An arginine or lysine poses two problems for a binder: a charged tip that needs a polar partner, and a hydrocarbon stem that can be shielded from water. The site considered here presents several such residues, mixed with hydrophobic ones, across a helix and nearby loops. It belongs to a ribosomal L7Ae/L30e/S12e/Gadd45 family protein from the DPANN group.

Target sequence: MSVEDLKKIINENIIIGTDRVIKGLKNNKIKKVFLASNCKKQTKEDILHYAKLGKIQVVELNIPNEEVGIVCKKPFSISVIGY

Starting nanobody (VHH): EVQLVESGGGLVQAGGSLRLFCAASGFTSGYYIMAWLRQAPGKRREWVADIDPGGIAFYADSVKDRFTISRDNAKNTVSLQMNSLKPEDTAIYFCARTRDGDVPPETDNPDSWPYWGQGTQVTVSS

Here is the predicted structure of the unmutated complex.
Amino acid sequence: MSVEDLKKIINENIIIGTDRVIKGLKNNKIKKVFLASNCKKQTKEDILHYAKLGKIQVVELNIPNEEVGIVCKKPFSISVIGY
Amino acid sequence: EVQLVESGGGLVQAGGSLRLFCAASGFTSGYYIMAWLRQAPGKRREWVADIDPGGIAFYADSVKDRFTISRDNAKNTVSLQMNSLKPEDTAIYFCARTRDGDVPPETDNPDSWPYWGQGTQVTVSS
């Protein structure tokens, strides 16, 4: 289950947020990206563009950004995570 | 409330080094991004580097491999080690941070950081 994959890595050095994940993709610092189910269309397109260039897997979660925040034990909603 | 105080600026010759410090105070929830921004005379403010609570840092291309950003979460401080300085690095350097839980502004809009200090002058002579 994709959420279970996210849970396995939340205690590692994860990158949170669209801008920083794109920076990470451009700098080859990211192995995988997770997107919330309600991630905005433009954000998803931007992430897919840079991930494709680096051949990085993008996982689309079945939970919304509010739940992603809870899974990551953060007090805010999260649409984009890099690992 | 949130206050950011920069220090460590000064005059240095090209090729030299300088270390900037920023002390943050006020309420923090433990998750926020810290950054250094700079503004040269007659130019718009530009993003230099940022760092998350886990120590993951990103740099502008113009300073990559010369500058190192570091943070101490226990002391709520961030520093910028600047090596191999060039006259082009002459600017007022500002420490900045996001609101707790906010995402950082896009790098092409550094004026939208919600908190930043008064700045510290760095002058690099040739």

Numbering is sequential along each chain and follows no antibody scheme. All structures and binding changes are computed rather than measured, reflecting how a structure prediction model rates each interface. Every candidate is made by editing the incumbent, the best binder so far.

The first candidate carries P104D, at a CDR3 proline that rests against target R20. With this edit, the target is predicted to find the binder an essentially unchanged partner, so the starting design stays. The aspartate meets target G17, T18 and D19 and hydrogen-bonds to the D19 backbone, gains that repulsion from D19 and lost packing on R20 and N13 may offset.

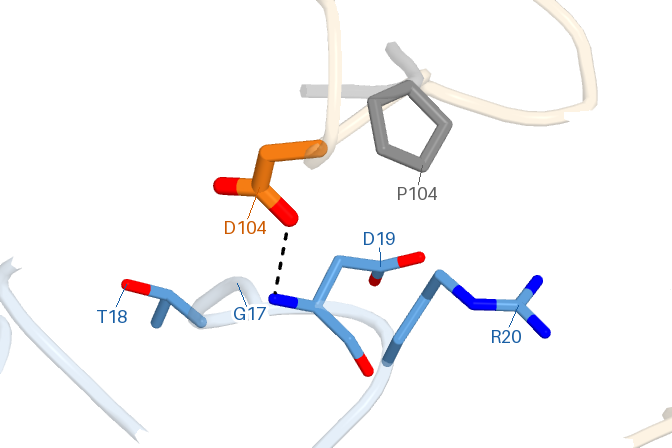
P104D beside target G17, T18, D19 and R20, with the old side chain gray, the new one orange and target residues blue. Each close-up shows one of several predicted models, with close polar atoms joined by dashes; the text follows the consensus of the predictions, so the two can differ.

D52K replaces a CDR2 aspartate that lies against target R20 and forms a salt bridge with it. The prediction classifies this mutant as strongly affinity-reducing. No reliable pose emerges, plausibly because a complementary charge pair becomes a repulsive one.

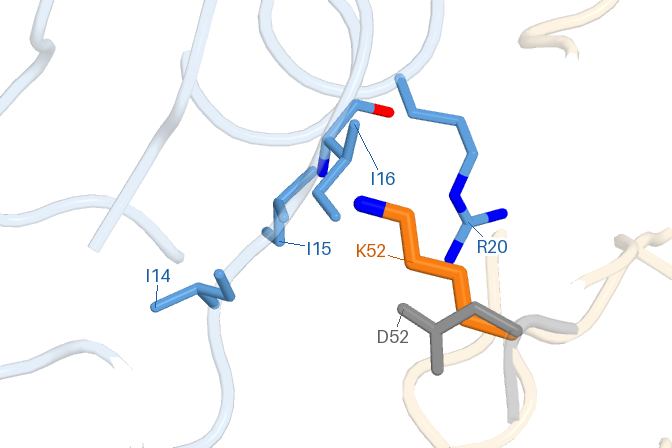
D52K laid onto the earlier design's pose, with target I14, I15, I16 and R20.

Y31N alters the CDR1 tyrosine that contacts target I16, K74 and F76. The change sharply decreases predicted affinity. The model cannot place the binder with confidence, and asparagine is probably too small and polar to cover this largely hydrophobic patch.

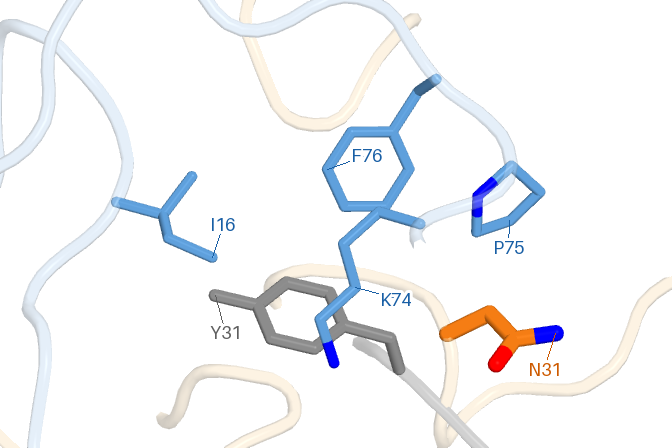
Y31N with target I16, K74, P75 and F76.

P105V, D108E and P114A come together in CDR3, where P105 grazes target D19 and the other two residues make no consistent contact. The binder bearing them outperforms the incumbent in predicted binding, and all three are carried forward. The new residues engage the target no more than the old, and binder Y31 loses target K74, so the contacts neither explain the gain nor single out an edit.

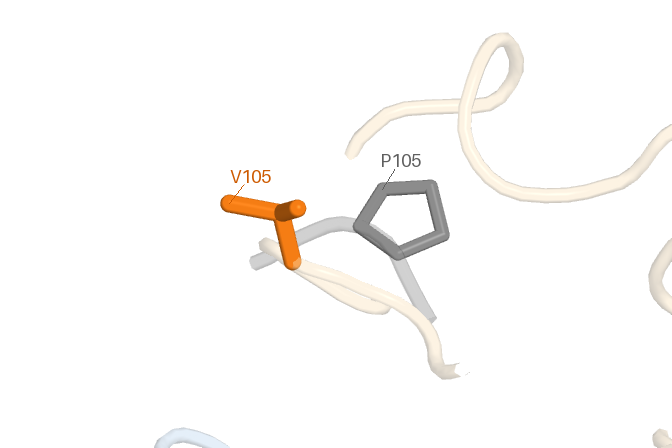
P105V, with no target residue near enough to be drawn.

The next candidate combines F58L, G101L and V105I. In CDR2, F58 lies across target R20, K23, G24 and K29, while in CDR3, G101 brushes target F76 and V105 brushes target D19. These edits greatly reduce modelled binding and leave the pose uncertain. Crowding or lost glycine flexibility at position 101 could contribute, but the effects cannot be separated.

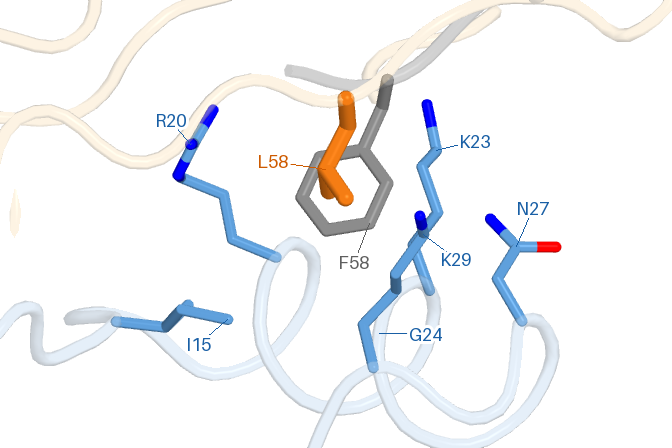
F58L with target R20, K23, G24 and K29.

D50E lengthens a CDR2 acid that forms salt bridges with target R20 and K23. If it is introduced, the target is expected to find the binder a tighter partner, and this candidate becomes the incumbent. Glutamate keeps both bridges despite approaching target D19, and binder F58 trades target K29 for N27. The extra methylene may let the carboxylate reach both cations more comfortably.

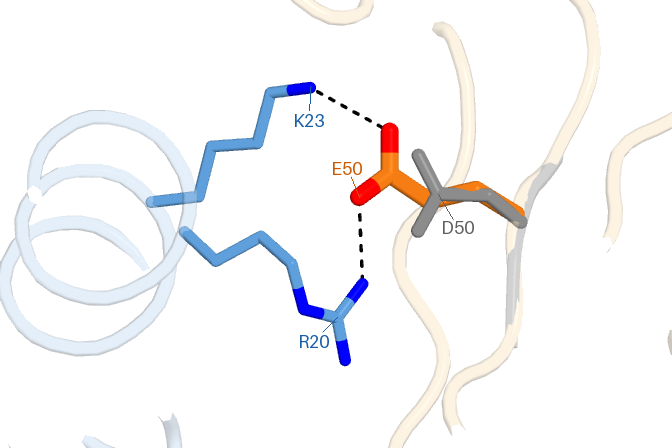
D50E with target R20 and K23.

I56Q changes a CDR2 isoleucine whose side chain touches target N13 and I15 and whose backbone hydrogen-bonds to target R20. This mutant is computed to be strongly affinity-reducing. Glutamine retains those contacts and adds a hydrogen bond to the N13 backbone, while binder F58 loses target N27. The added bond apparently cannot replace the fit of a branched, nonpolar side chain.

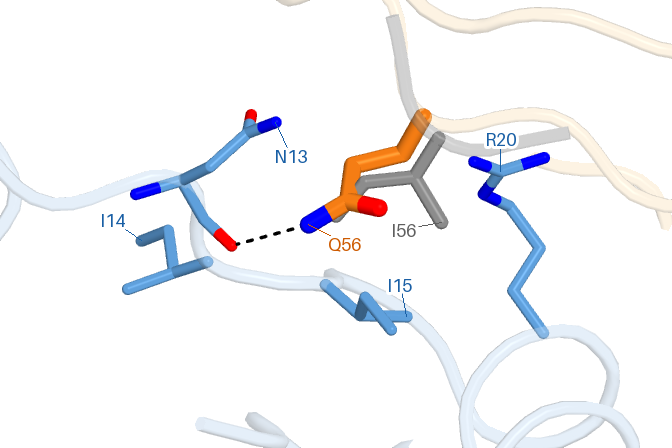
I56Q with target N13, I14, I15 and R20.

G54Q, F58E and G101L replace two glycines that skim target N13 and F76, respectively, and the ring covering target R20, K23, G24 and N27. Together they decrease predicted affinity severely, and no dependable pose remains. An acid may be a poor substitute for the ring even beside basic residues, although either glycine edit could also be responsible.

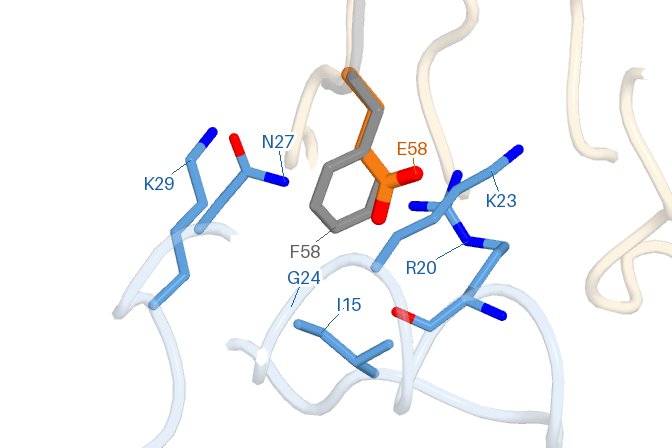
F58E laid onto the earlier design's pose, with target R20, K23, G24 and N27.

P104D is tried on the present incumbent, where the proline only grazes target D19. The resulting binder is predicted to outperform the incumbent and takes its place. The aspartate lightly touches target G17 and T18, and binder F58 regains target K29. Such sparse contacts explain little, but the edit's neutrality in the starting design suggests that its effect depends on the intervening edits.

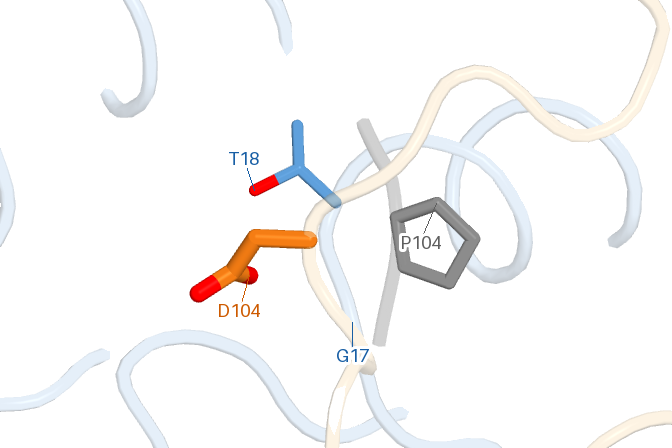
P104D with target G17 and T18.

I33D places an acid where a CDR1 isoleucine leans on target R20. In this binder, it greatly reduces predicted binding, and the pose is unresolved. With binder E50 and D52 already paired to that arginine, another carboxylate probably crowds negative charge while removing nonpolar cover.

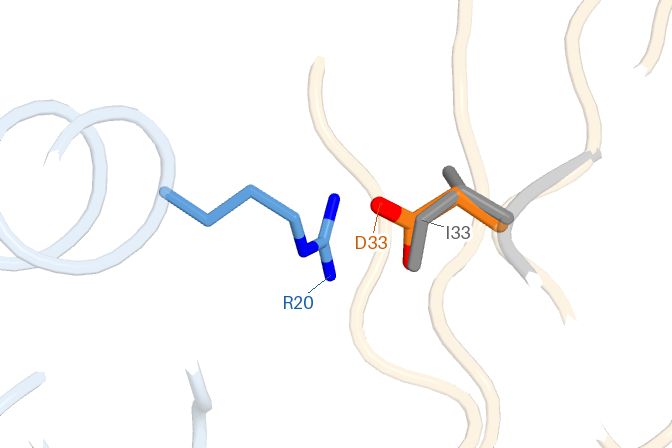
I33D laid onto the earlier design's pose, with target R20.

Y31F, I56L and G101F are applied together. Y31 contacts target I16 and F76, I56 sits against target N13 and I15, and G101 scarcely reaches target F76. The target is predicted to find this binder a much looser partner. F31 keeps the tyrosine's contacts and F101 meets target P75 and F76, but L56 loses target N13 and binder F58 loses target K29. Added hydrophobic bulk is evidently not sufficient, though no single edit can be blamed.

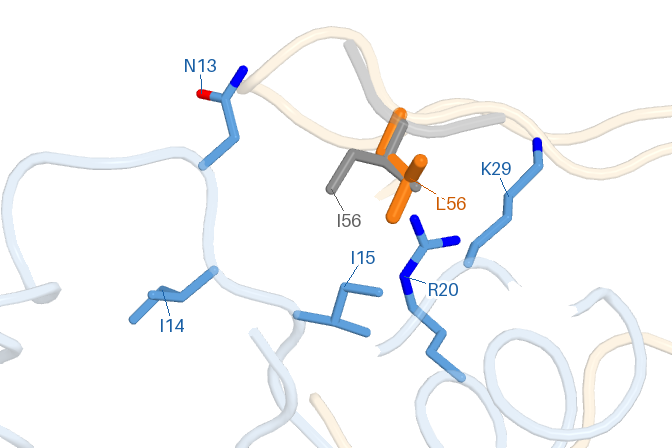
I56L with target N13, I15, R20 and K29.

E50D, V103I and E106D alter the glutamate bridging target R20 and K23, a CDR3 valine against target I16 and F76, and a CDR3 glutamate grazing target D19. The predicted classification is affinity-reducing. D50 keeps both salt bridges but no longer packs against target K23, I103 adds target G17 and I78, and D106 sits near the like charge of target D19. Binder F58 also loses target K29. Reversing the favorable D50E edit plausibly accounts for some of the decline.

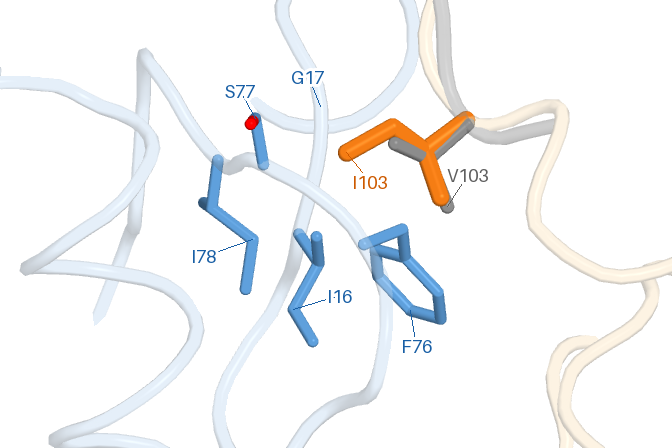
V103I with target I16, G17, F76 and I78.

D104T removes the acid that lightly touches target G17 and T18. The change leaves predicted affinity about the same, and the incumbent keeps D104. Threonine makes no persistent target contact, which suggests that a charge is not required here.

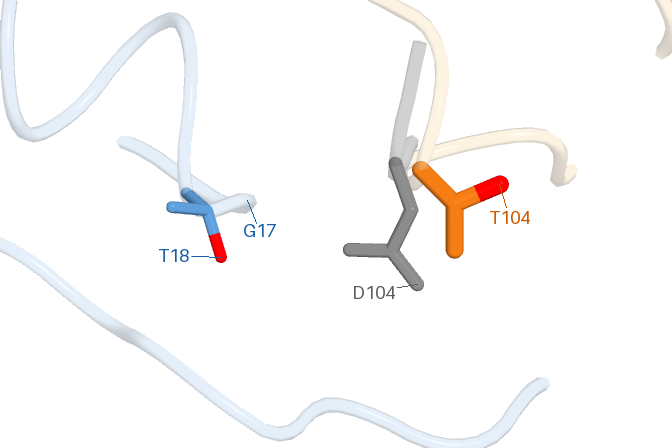
D104T with target G17 and T18.

I33Q, E50W and T107Q all face the target helix. I33 rests on target R20, E50 pairs with target R20 and K23, and T107 in CDR3 hydrogen-bonds to target D19 and K23. The binder bearing these edits falls far below the incumbent in predicted binding and cannot be placed reliably. Replacing the bridging acid with a bulky neutral ring is one likely cause among the three.

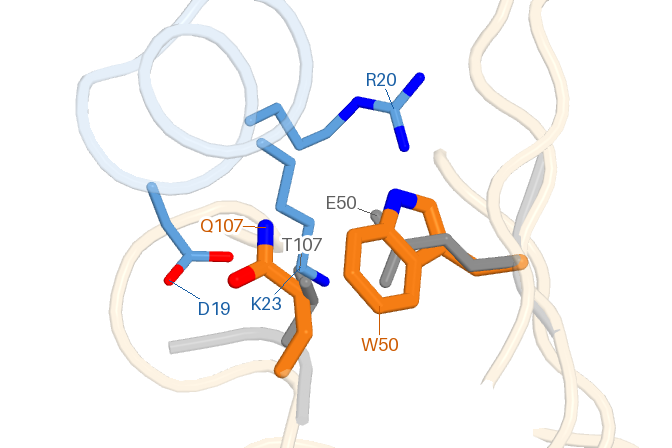
E50W and T107Q laid onto the earlier design's pose, with target D19, R20 and K23.

E50K, G54Y and E108D change that same bridging acid, the glycine skimming target N13, and a glutamate that now lies against target K23. In combination they reduce modelled binding drastically, with no trustworthy pose. Lysine at position 50 would be expected to repel target R20 and K23, although its effect is not isolated.

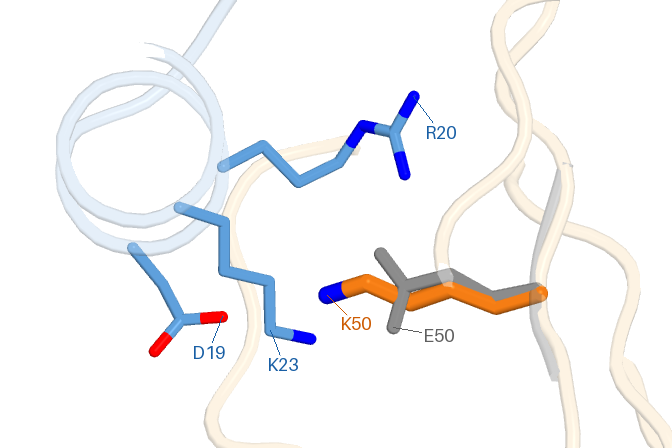
E50K laid onto the earlier design's pose, with target D19, R20 and K23.

F58L, D104N and T107W replace the ring spanning target R20, K23, G24, N27 and K29, the acid near target G17 and T18, and the threonine bonded to target D19 and K23. The target is expected to find this binder a comparable partner, and the incumbent stays. L58 keeps all the ring's partners, N104 touches target I78 and hydrogen-bonds to the backbone of target S77 and S79, and W107 trades hydrogen bonds for packing against target D19, I22, K23, D46 and Y50. Gains and losses may cancel. Since leucine is tolerated here, the earlier decline with F58L may owe more to its companion edits.

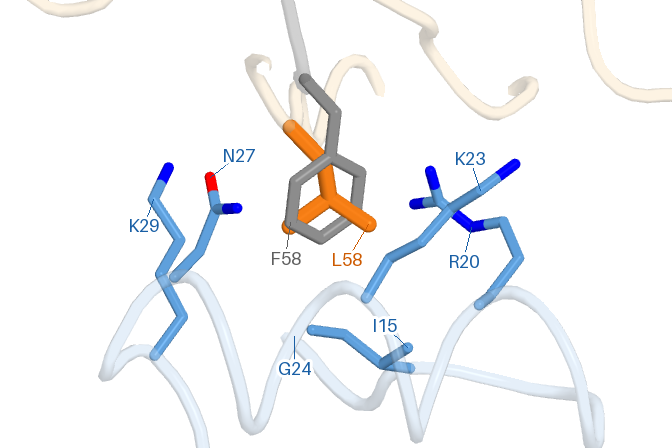
F58L with target R20, K23, G24, N27 and K29.

The best design overall is the ninth candidate, which carries D50E, P104D, P105V, D108E and P114A. Its interface is confidently modelled, and its predicted binding is far better than that of the start.

Final sequence: EVQLVESGGGLVQAGGSLRLFCAASGFTSGYYIMAWLRQAPGKRREWVAEIDPGGIAFYADSVKDRFTISRDNAKNTVSLQMNSLKPEDTAIYFCARTRDGDVDVETENPDSWAYWGQGTQVTVSS

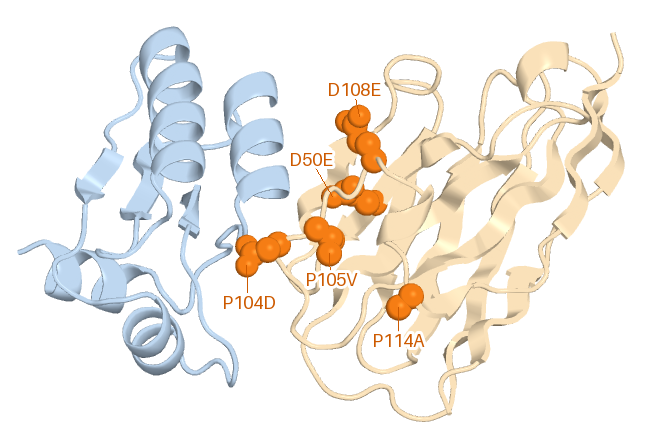
The final complex, with the target pale blue, the binder pale orange and side chains that differ from the start as orange spheres.

The predictions favor a binder that meets target R20 and K23 with both charge and nonpolar cover. Acids at binder positions 50 and 52 supply the charge, with glutamate preferred at 50, while I33, framework W47 and a hydrophobic residue at 58 supply the cover. On the flanks, they favor an aromatic residue at binder position 31, joining V103 against target I16 and F76, and isoleucine at 56 against target N13 and I15. Binder position 104 accepts several side chains, and 107 can take tryptophan in at least one combination. They disfavor positive charge facing the basic helix, polar replacements at 31, 33 or 56 and, on evidence from combined edits only, bulky replacements for binder G54 and G101.